Shaping a minibinder for a Caballeronia histidine kinase

The target is a histidine kinase from Caballeronia, possibly just one domain of it. The binder is a 66-residue miniprotein.

Target sequence: MLLANADKALGESLSSLFALKGFSTDFALDVTSVRTIVRSWKPQVTFLDTRIGGCGNYALVRELRVLNGDRSGVIIAMSSFLPEEPVHLLKEAGYDGHCRRPCAVWQMTDLLEEFFAPGPGSAR

Starting binder: MRRAFRQIIRIGKKYRAFIKLPGENYVELYPNYKAEEMERDLAALKGVKVEKLRDEHDTYYRVIIQ

The target's site includes a strand running from Gly97 to Arg100, a helix bearing Val87 and Lys91, and another helix spanning Trp106 to Phe115. Every structure and outcome here comes from computational prediction, and none is measured. Each mutant is made from and compared with the parent, the best design so far.

Binder Glu24, in a loop, rests against target Ala104. Is binding preserved, improved or reduced following Glu24Gln?

Preserved, the prediction says. Gln24 hydrogen-bonds through its backbone to target Gln107, and the lost charge seems to matter little. The parent stays unchanged.

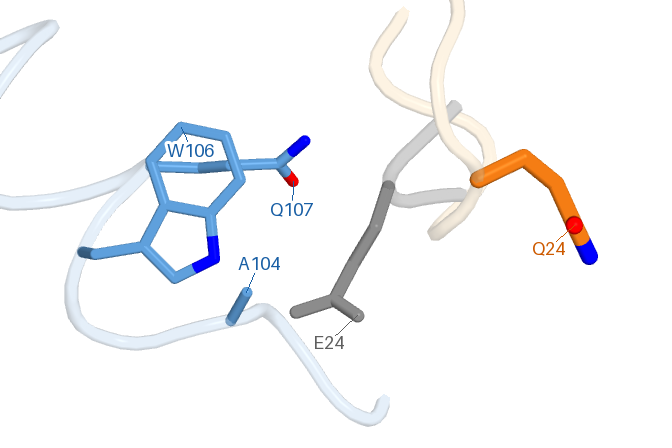
Glu24Gln beside target Ala104, Trp106 and Gln107, with the old side chain gray, the new one orange and target residues blue. Here and below, any dashes link polar atoms that lie close in one sampled model; the discussion ignores those that don't recur across predictions.

Binder Phe18, on the first strand, lies among target Val87, Leu90, Lys91 and Tyr95 through His98. In the binder's loops, Ala17 grazes target Asp96 and Asp58 forms a salt bridge with Lys91. Is binding preserved in the mutant combining Ala17Ile, Phe18Tyr and Asp58Glu?

Preserved and improved, as modelled. Tyr18 keeps the ring's contacts and adds a hydrogen bond to His98, Glu58 keeps the salt bridge, and Ile17 still only grazes Asp96. Binder Tyr30 and Asn32 gain hydrogen bonds to Lys91, while Ile19 and Lys20 each give up some packing. The added hydrogen bonds may explain the gain, but no single edit can be credited. This mutant becomes the parent.

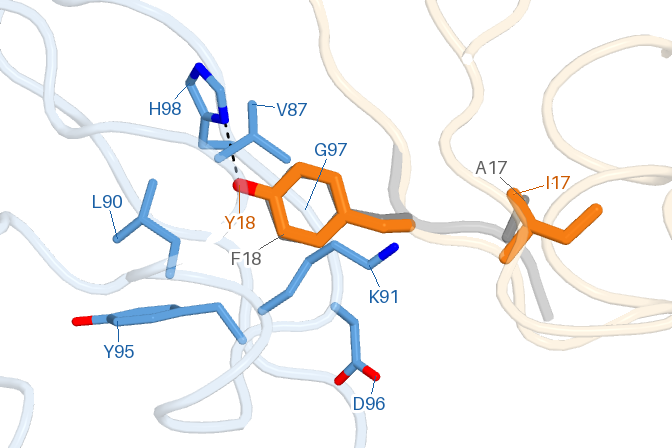
Phe18Tyr and Ala17Ile with target Val87, Leu90, Lys91 and Tyr95 through His98.

Binder Lys20, on the first strand, pairs with target Glu84 and leans on His98, close to the like charge of Arg100. Binder Asn32 and Glu58 both engage Lys91. If we swap in Lys20Glu, Asn32Gln and Glu58Met, does the binder hold on any differently?

Yes, its predicted hold is far weaker. Glu20 hydrogen-bonds to His98 but puts a negative charge beside Glu84, and binder Tyr18 loses touch with His98. Gln32 merely rests on Lys91, and Met58 shifts to Val87 and His88. Giving up the charge pairs is a likely cause, though the edits are not separated.

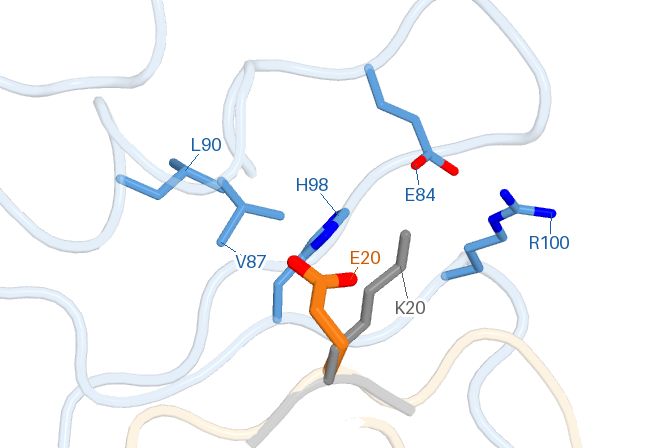
Lys20Glu near target Glu84, Val87, His98 and Arg100.

On the binder's first helix, Arg10 forms a salt bridge with target Glu114, while Lys13 hydrogen-bonds to that residue's backbone and touches Phe115. Binder Asn32 hydrogen-bonds to Lys91. If we make Arg10His, Lys13Leu and Asn32Glu, do we lose affinity?

Yes, predicted affinity falls. His10 offers Glu114 a hydrogen bond in place of the salt bridge, and Leu13 offers only nonpolar contact. Glu32 gains a salt bridge to Lys91, which apparently cannot make up for the changes on the helix.

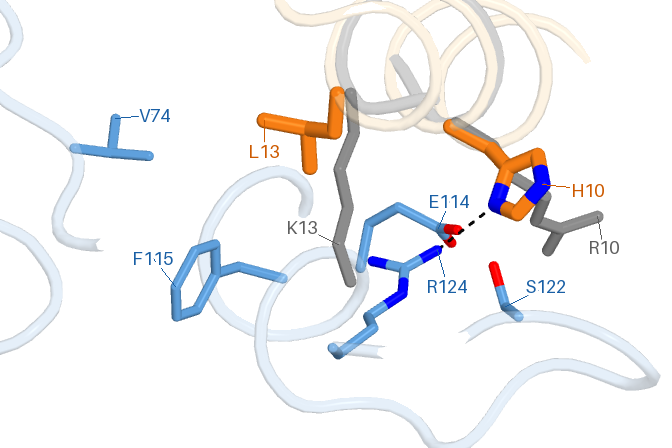
Lys13Leu and Arg10His near target Glu114 and Phe115.

Binder Pro31, in a loop, only brushes target Lys91. Does the Pro31Asp mutant retain less affinity than the parent?

Yes, it is computed to retain less. Asp31 makes a backbone hydrogen bond to Lys91, but binder Tyr30 loses its own, and binder Met1 and Gly23 lose contacts farther away. Proline's rigidity may help hold this loop in place.

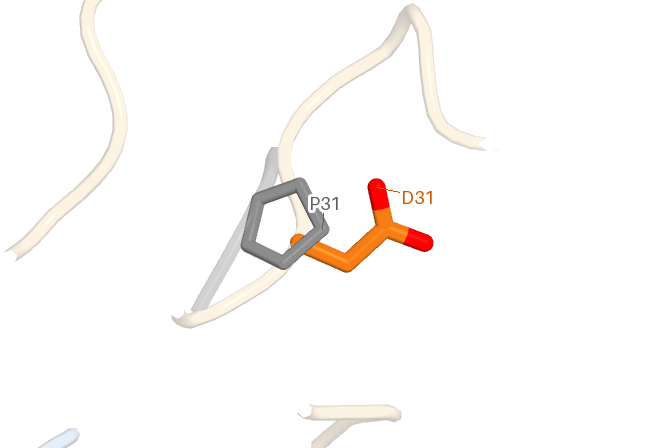
Pro31Asp, with no target residue near enough to be drawn.

Binder Lys20 bridges to target Glu84 and lies against His98. Is binding enhanced by Lys20Leu?

No, it is greatly diminished in the prediction. Leu20 still touches His98 but cannot pair with Glu84. With no other edit involved, this suggests that the salt bridge outweighs any repulsion from target Arg100.

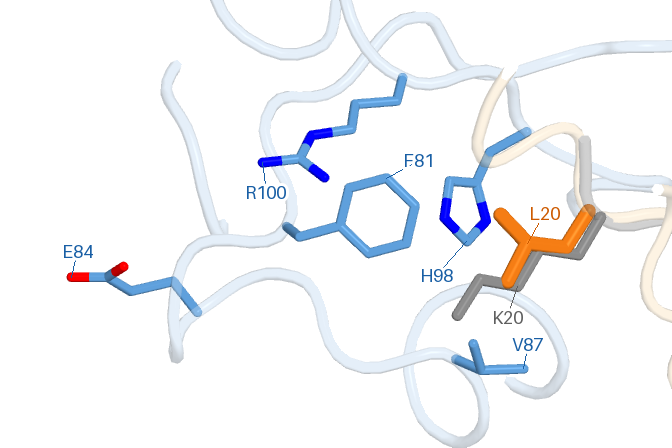
Lys20Leu near target Glu84, Val87, His98 and Arg100.

Binder Tyr18 sits between the target's Val87 helix and its strand, hydrogen-bonding to His98. Is binding preserved, improved or reduced following Tyr18Val?

Sharply reduced, as modelled. Val18 still meets Val87, Lys91 and Asp96, but no longer reaches Leu90, Tyr95, Gly97 or His98. Valine is probably too short to fill the space the ring occupies.

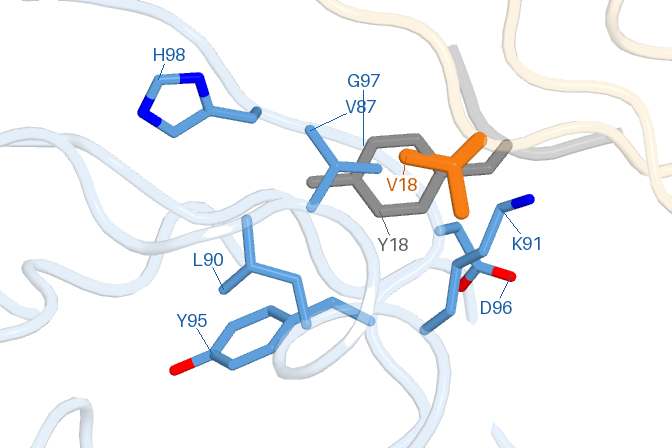
Tyr18Val with target Val87, Leu90, Lys91 and Tyr95 through His98.

Met1, at the binder's tip, rests on target Trp106. Is binding preserved in the Met1Leu mutant?

No, predicted binding is much reduced, and the mutant cannot be placed reliably on the target. Flexible methionine may suit the tryptophan ring better than branched leucine, but this contact alone does not explain so large an effect.

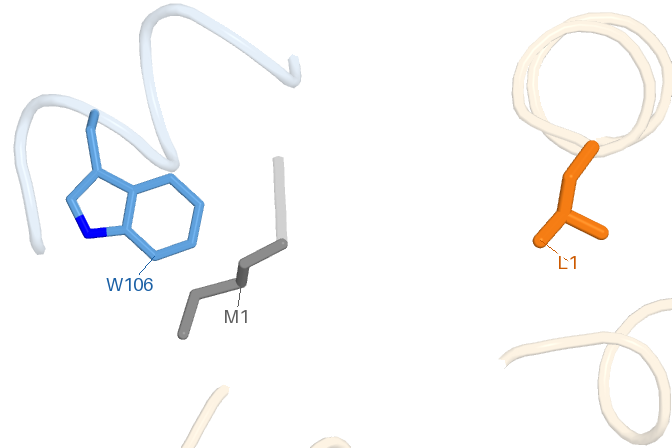
Met1Leu beside target Trp106, with the mutant laid onto the parent's pose.

Binder Tyr30, on the second strand, touches target Val87 and Lys91 and makes a backbone hydrogen bond to the latter. If we swap in Tyr30Phe, does the binder hold on any differently?

Not really, the modelled hold is about the same. Phe30 keeps all these contacts, so the hydroxyl appears dispensable. The parent keeps its tyrosine.

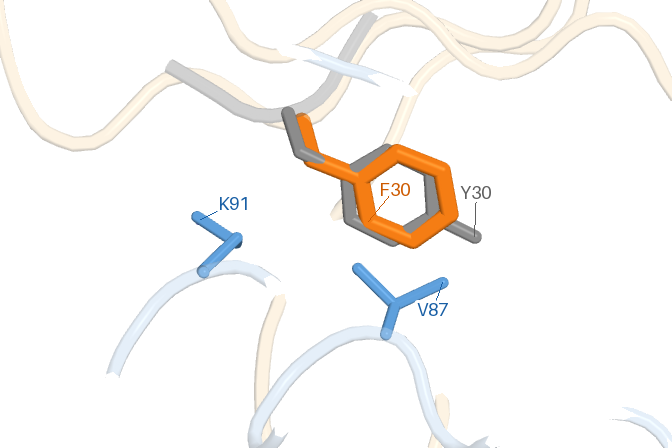
Tyr30Phe beside target Val87 and Lys91.

Binder Arg6, on the first helix, lies along target Asp110 and Glu113 and forms a salt bridge with Glu114. Binder Ile19 pairs backbone to backbone with Asp96 and His98, and Glu58 bridges to Lys91. If we make Arg6Thr, Ile19Gln and Glu58Phe, do we lose affinity?

Yes, predicted affinity drops steeply, and no trustworthy binding arrangement emerges. Removing charges at opposite sides of the site could contribute, as could unsettling the paired strand, but the blame cannot be apportioned.

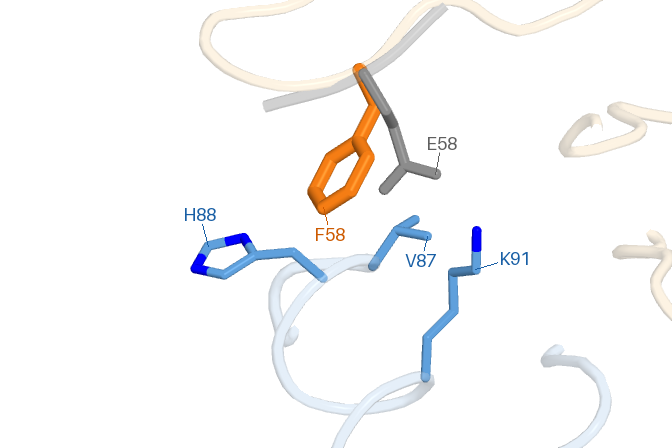
Glu58Phe near target Val87, His88 and Lys91, with the mutant laid onto the parent's pose.

Binder Tyr18 nestles by target Leu90 and His98, the backbone of loop residue Gly23 hydrogen-bonds to Gln107, and Asn32 bonds to Lys91. Does a mutant with Tyr18Ser, Gly23Ser and Asn32Asp retain less affinity than the parent?

Yes, far less by prediction, and its placement on the target is uncertain. Losing the ring is a plausible cause, given the result with valine, though the other edits may share responsibility.

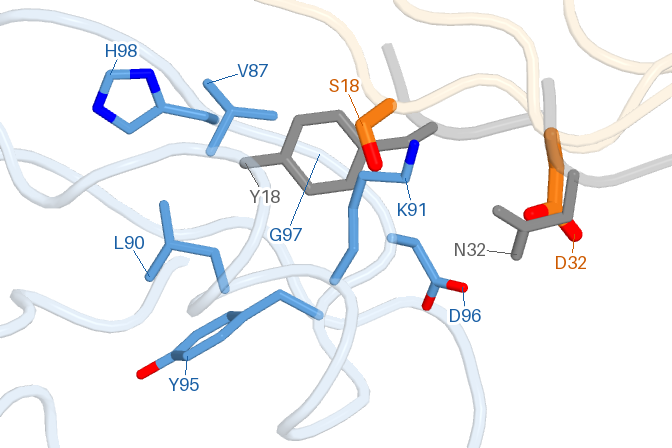
Tyr18Ser and Asn32Asp with target Val87, Leu90, Lys91 and His98.

Binder Arg10 lies against target Glu114 and pairs with its charge. Is binding enhanced by Arg10Ile?

No, computed binding is greatly diminished. Ile10 touches Glu114 without a salt bridge, and binder Tyr30 and Asn32 lose their hydrogen bonds to Lys91. A nonpolar side chain seems a poor partner for this carboxylate.

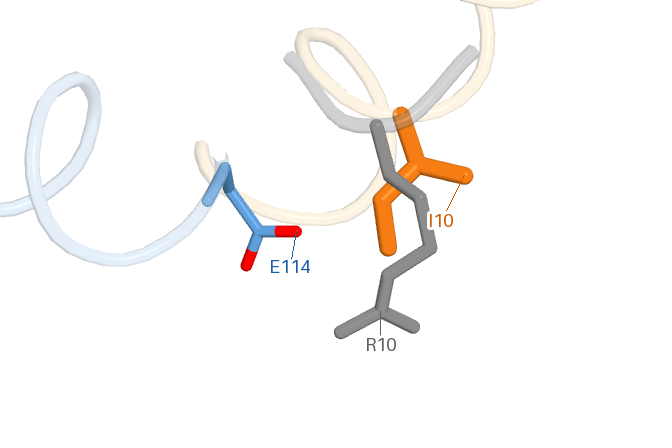
Arg10Ile beside target Glu114.

Binder Lys20 pairs with target Glu84, Asn32 hydrogen-bonds to Lys91, and loop residue His57 touches and hydrogen-bonds to His88. Is binding preserved, improved or reduced following Lys20Asn, Asn32His and His57Leu?

Strongly reduced, the model says. Asn20 only skims Val87 and His98, His32 finds no lasting partner, and Leu57 meets His88 without a hydrogen bond. Binder Tyr18 also loses its bond to His98. The missing Glu84 salt bridge is again a suspect, though it is not isolated here.

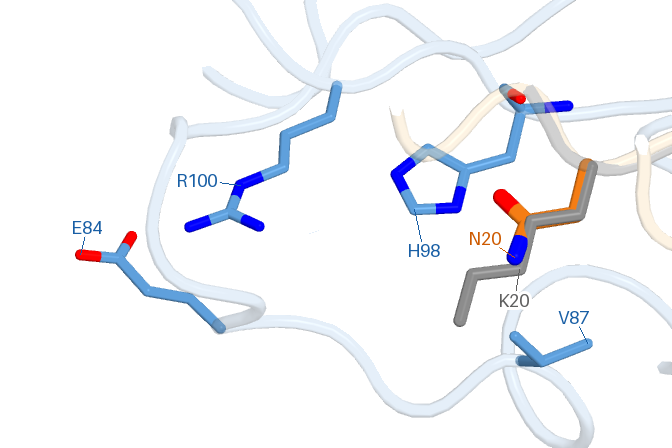
Lys20Asn near target Glu84, Val87, His98 and Arg100.

Binder Lys20 runs past target His98 to reach Glu84 with its charged tip. Is binding preserved in the Lys20Met mutant?

No, it is predicted to be reduced. Met20 keeps the His98 contact but loses the salt bridge, and binder Met1 and Arg2 lose interactions too. The penalty is milder than with leucine, perhaps because unbranched methionine better mimics lysine's shape.

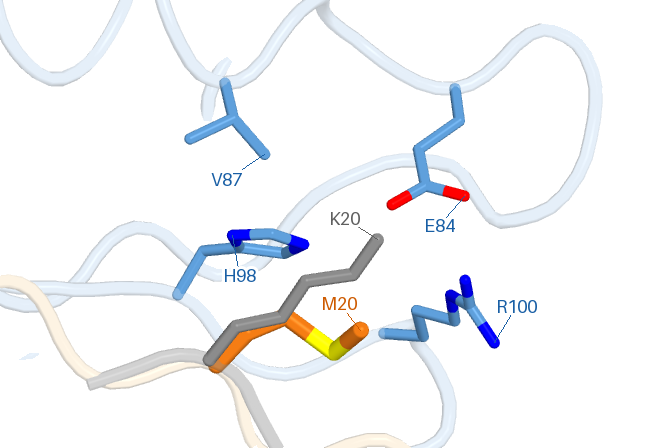
Lys20Met near target Glu84, Val87, His98 and Arg100.

Binder Arg10 reaches from its helix to form a salt bridge with target Glu114. If we swap in Arg10Met, does the binder hold on any differently?

Yes, it loses much of its predicted hold. Met10 hardly meets Glu114. Taken with the isoleucine result, this suggests that the position needs arginine's charge and hydrogen bonding, which length alone cannot replace.

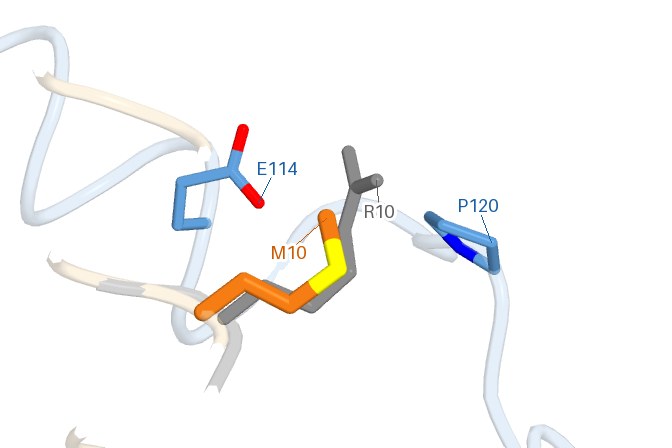
Arg10Met near target Glu114 and Pro120.

Binder Arg2, just before the first helix, rests on target Trp106 and forms a salt bridge with Asp110. If we make Arg2Leu, do we lose affinity?

No, we are predicted to gain it. Leu2 makes no consistent contact with the target, so the contacts do not explain the gain. This salt bridge, at least, appears expendable. The mutant becomes the parent.

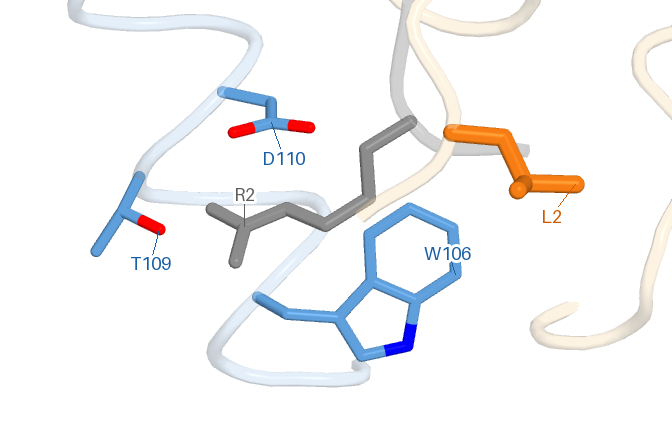
Arg2Leu near target Trp106, Thr109 and Asp110.

The best design overall carries Arg2Leu, Ala17Ile, Phe18Tyr and Asp58Glu. Its predicted binding is far better than the starting binder's, and its interface is modelled with confidence.

Final binder: MLRAFRQIIRIGKKYRIYIKLPGENYVELYPNYKAEEMERDLAALKGVKVEKLRDEHETYYRVIIQ

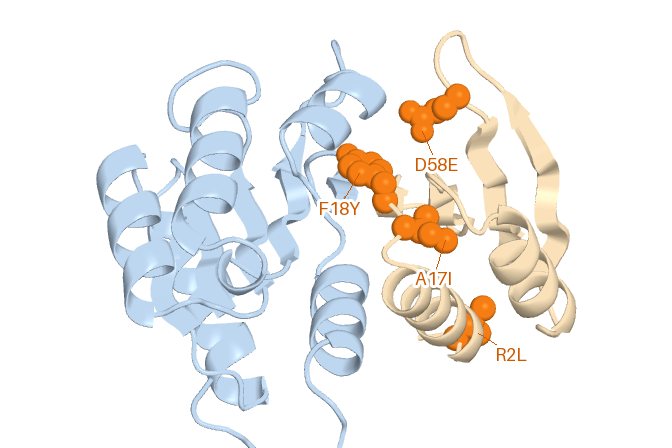
The final complex, with the target pale blue, the binder pale orange and side chains that differ from the start shown as orange spheres.

What does this target want from a binder? The predictions favor a strand whose positions 19 and 21 pair with the target's backbone at Asp96, His98 and Arg100. On that strand they favor a large aromatic side chain at 18, where tyrosine can bond to His98, and lysine at 20 to reach target Glu84. On the binder's helix they favor arginine at 10 for target Glu114. The best design also sets Arg6 and Lys13 against that glutamate, with Phe5 by target Trp106 and Ile9 by Leu111, and it meets target Lys91 with Asn32 and Glu58. None of these six positions is tested alone.

The predictions also favor keeping binder Met1 and Pro31, prefer leucine to arginine at 2, and tolerate glutamine at 24 and phenylalanine at 30. They weigh against shrinking the ring at 18 or removing the positive charge at 10 or 20.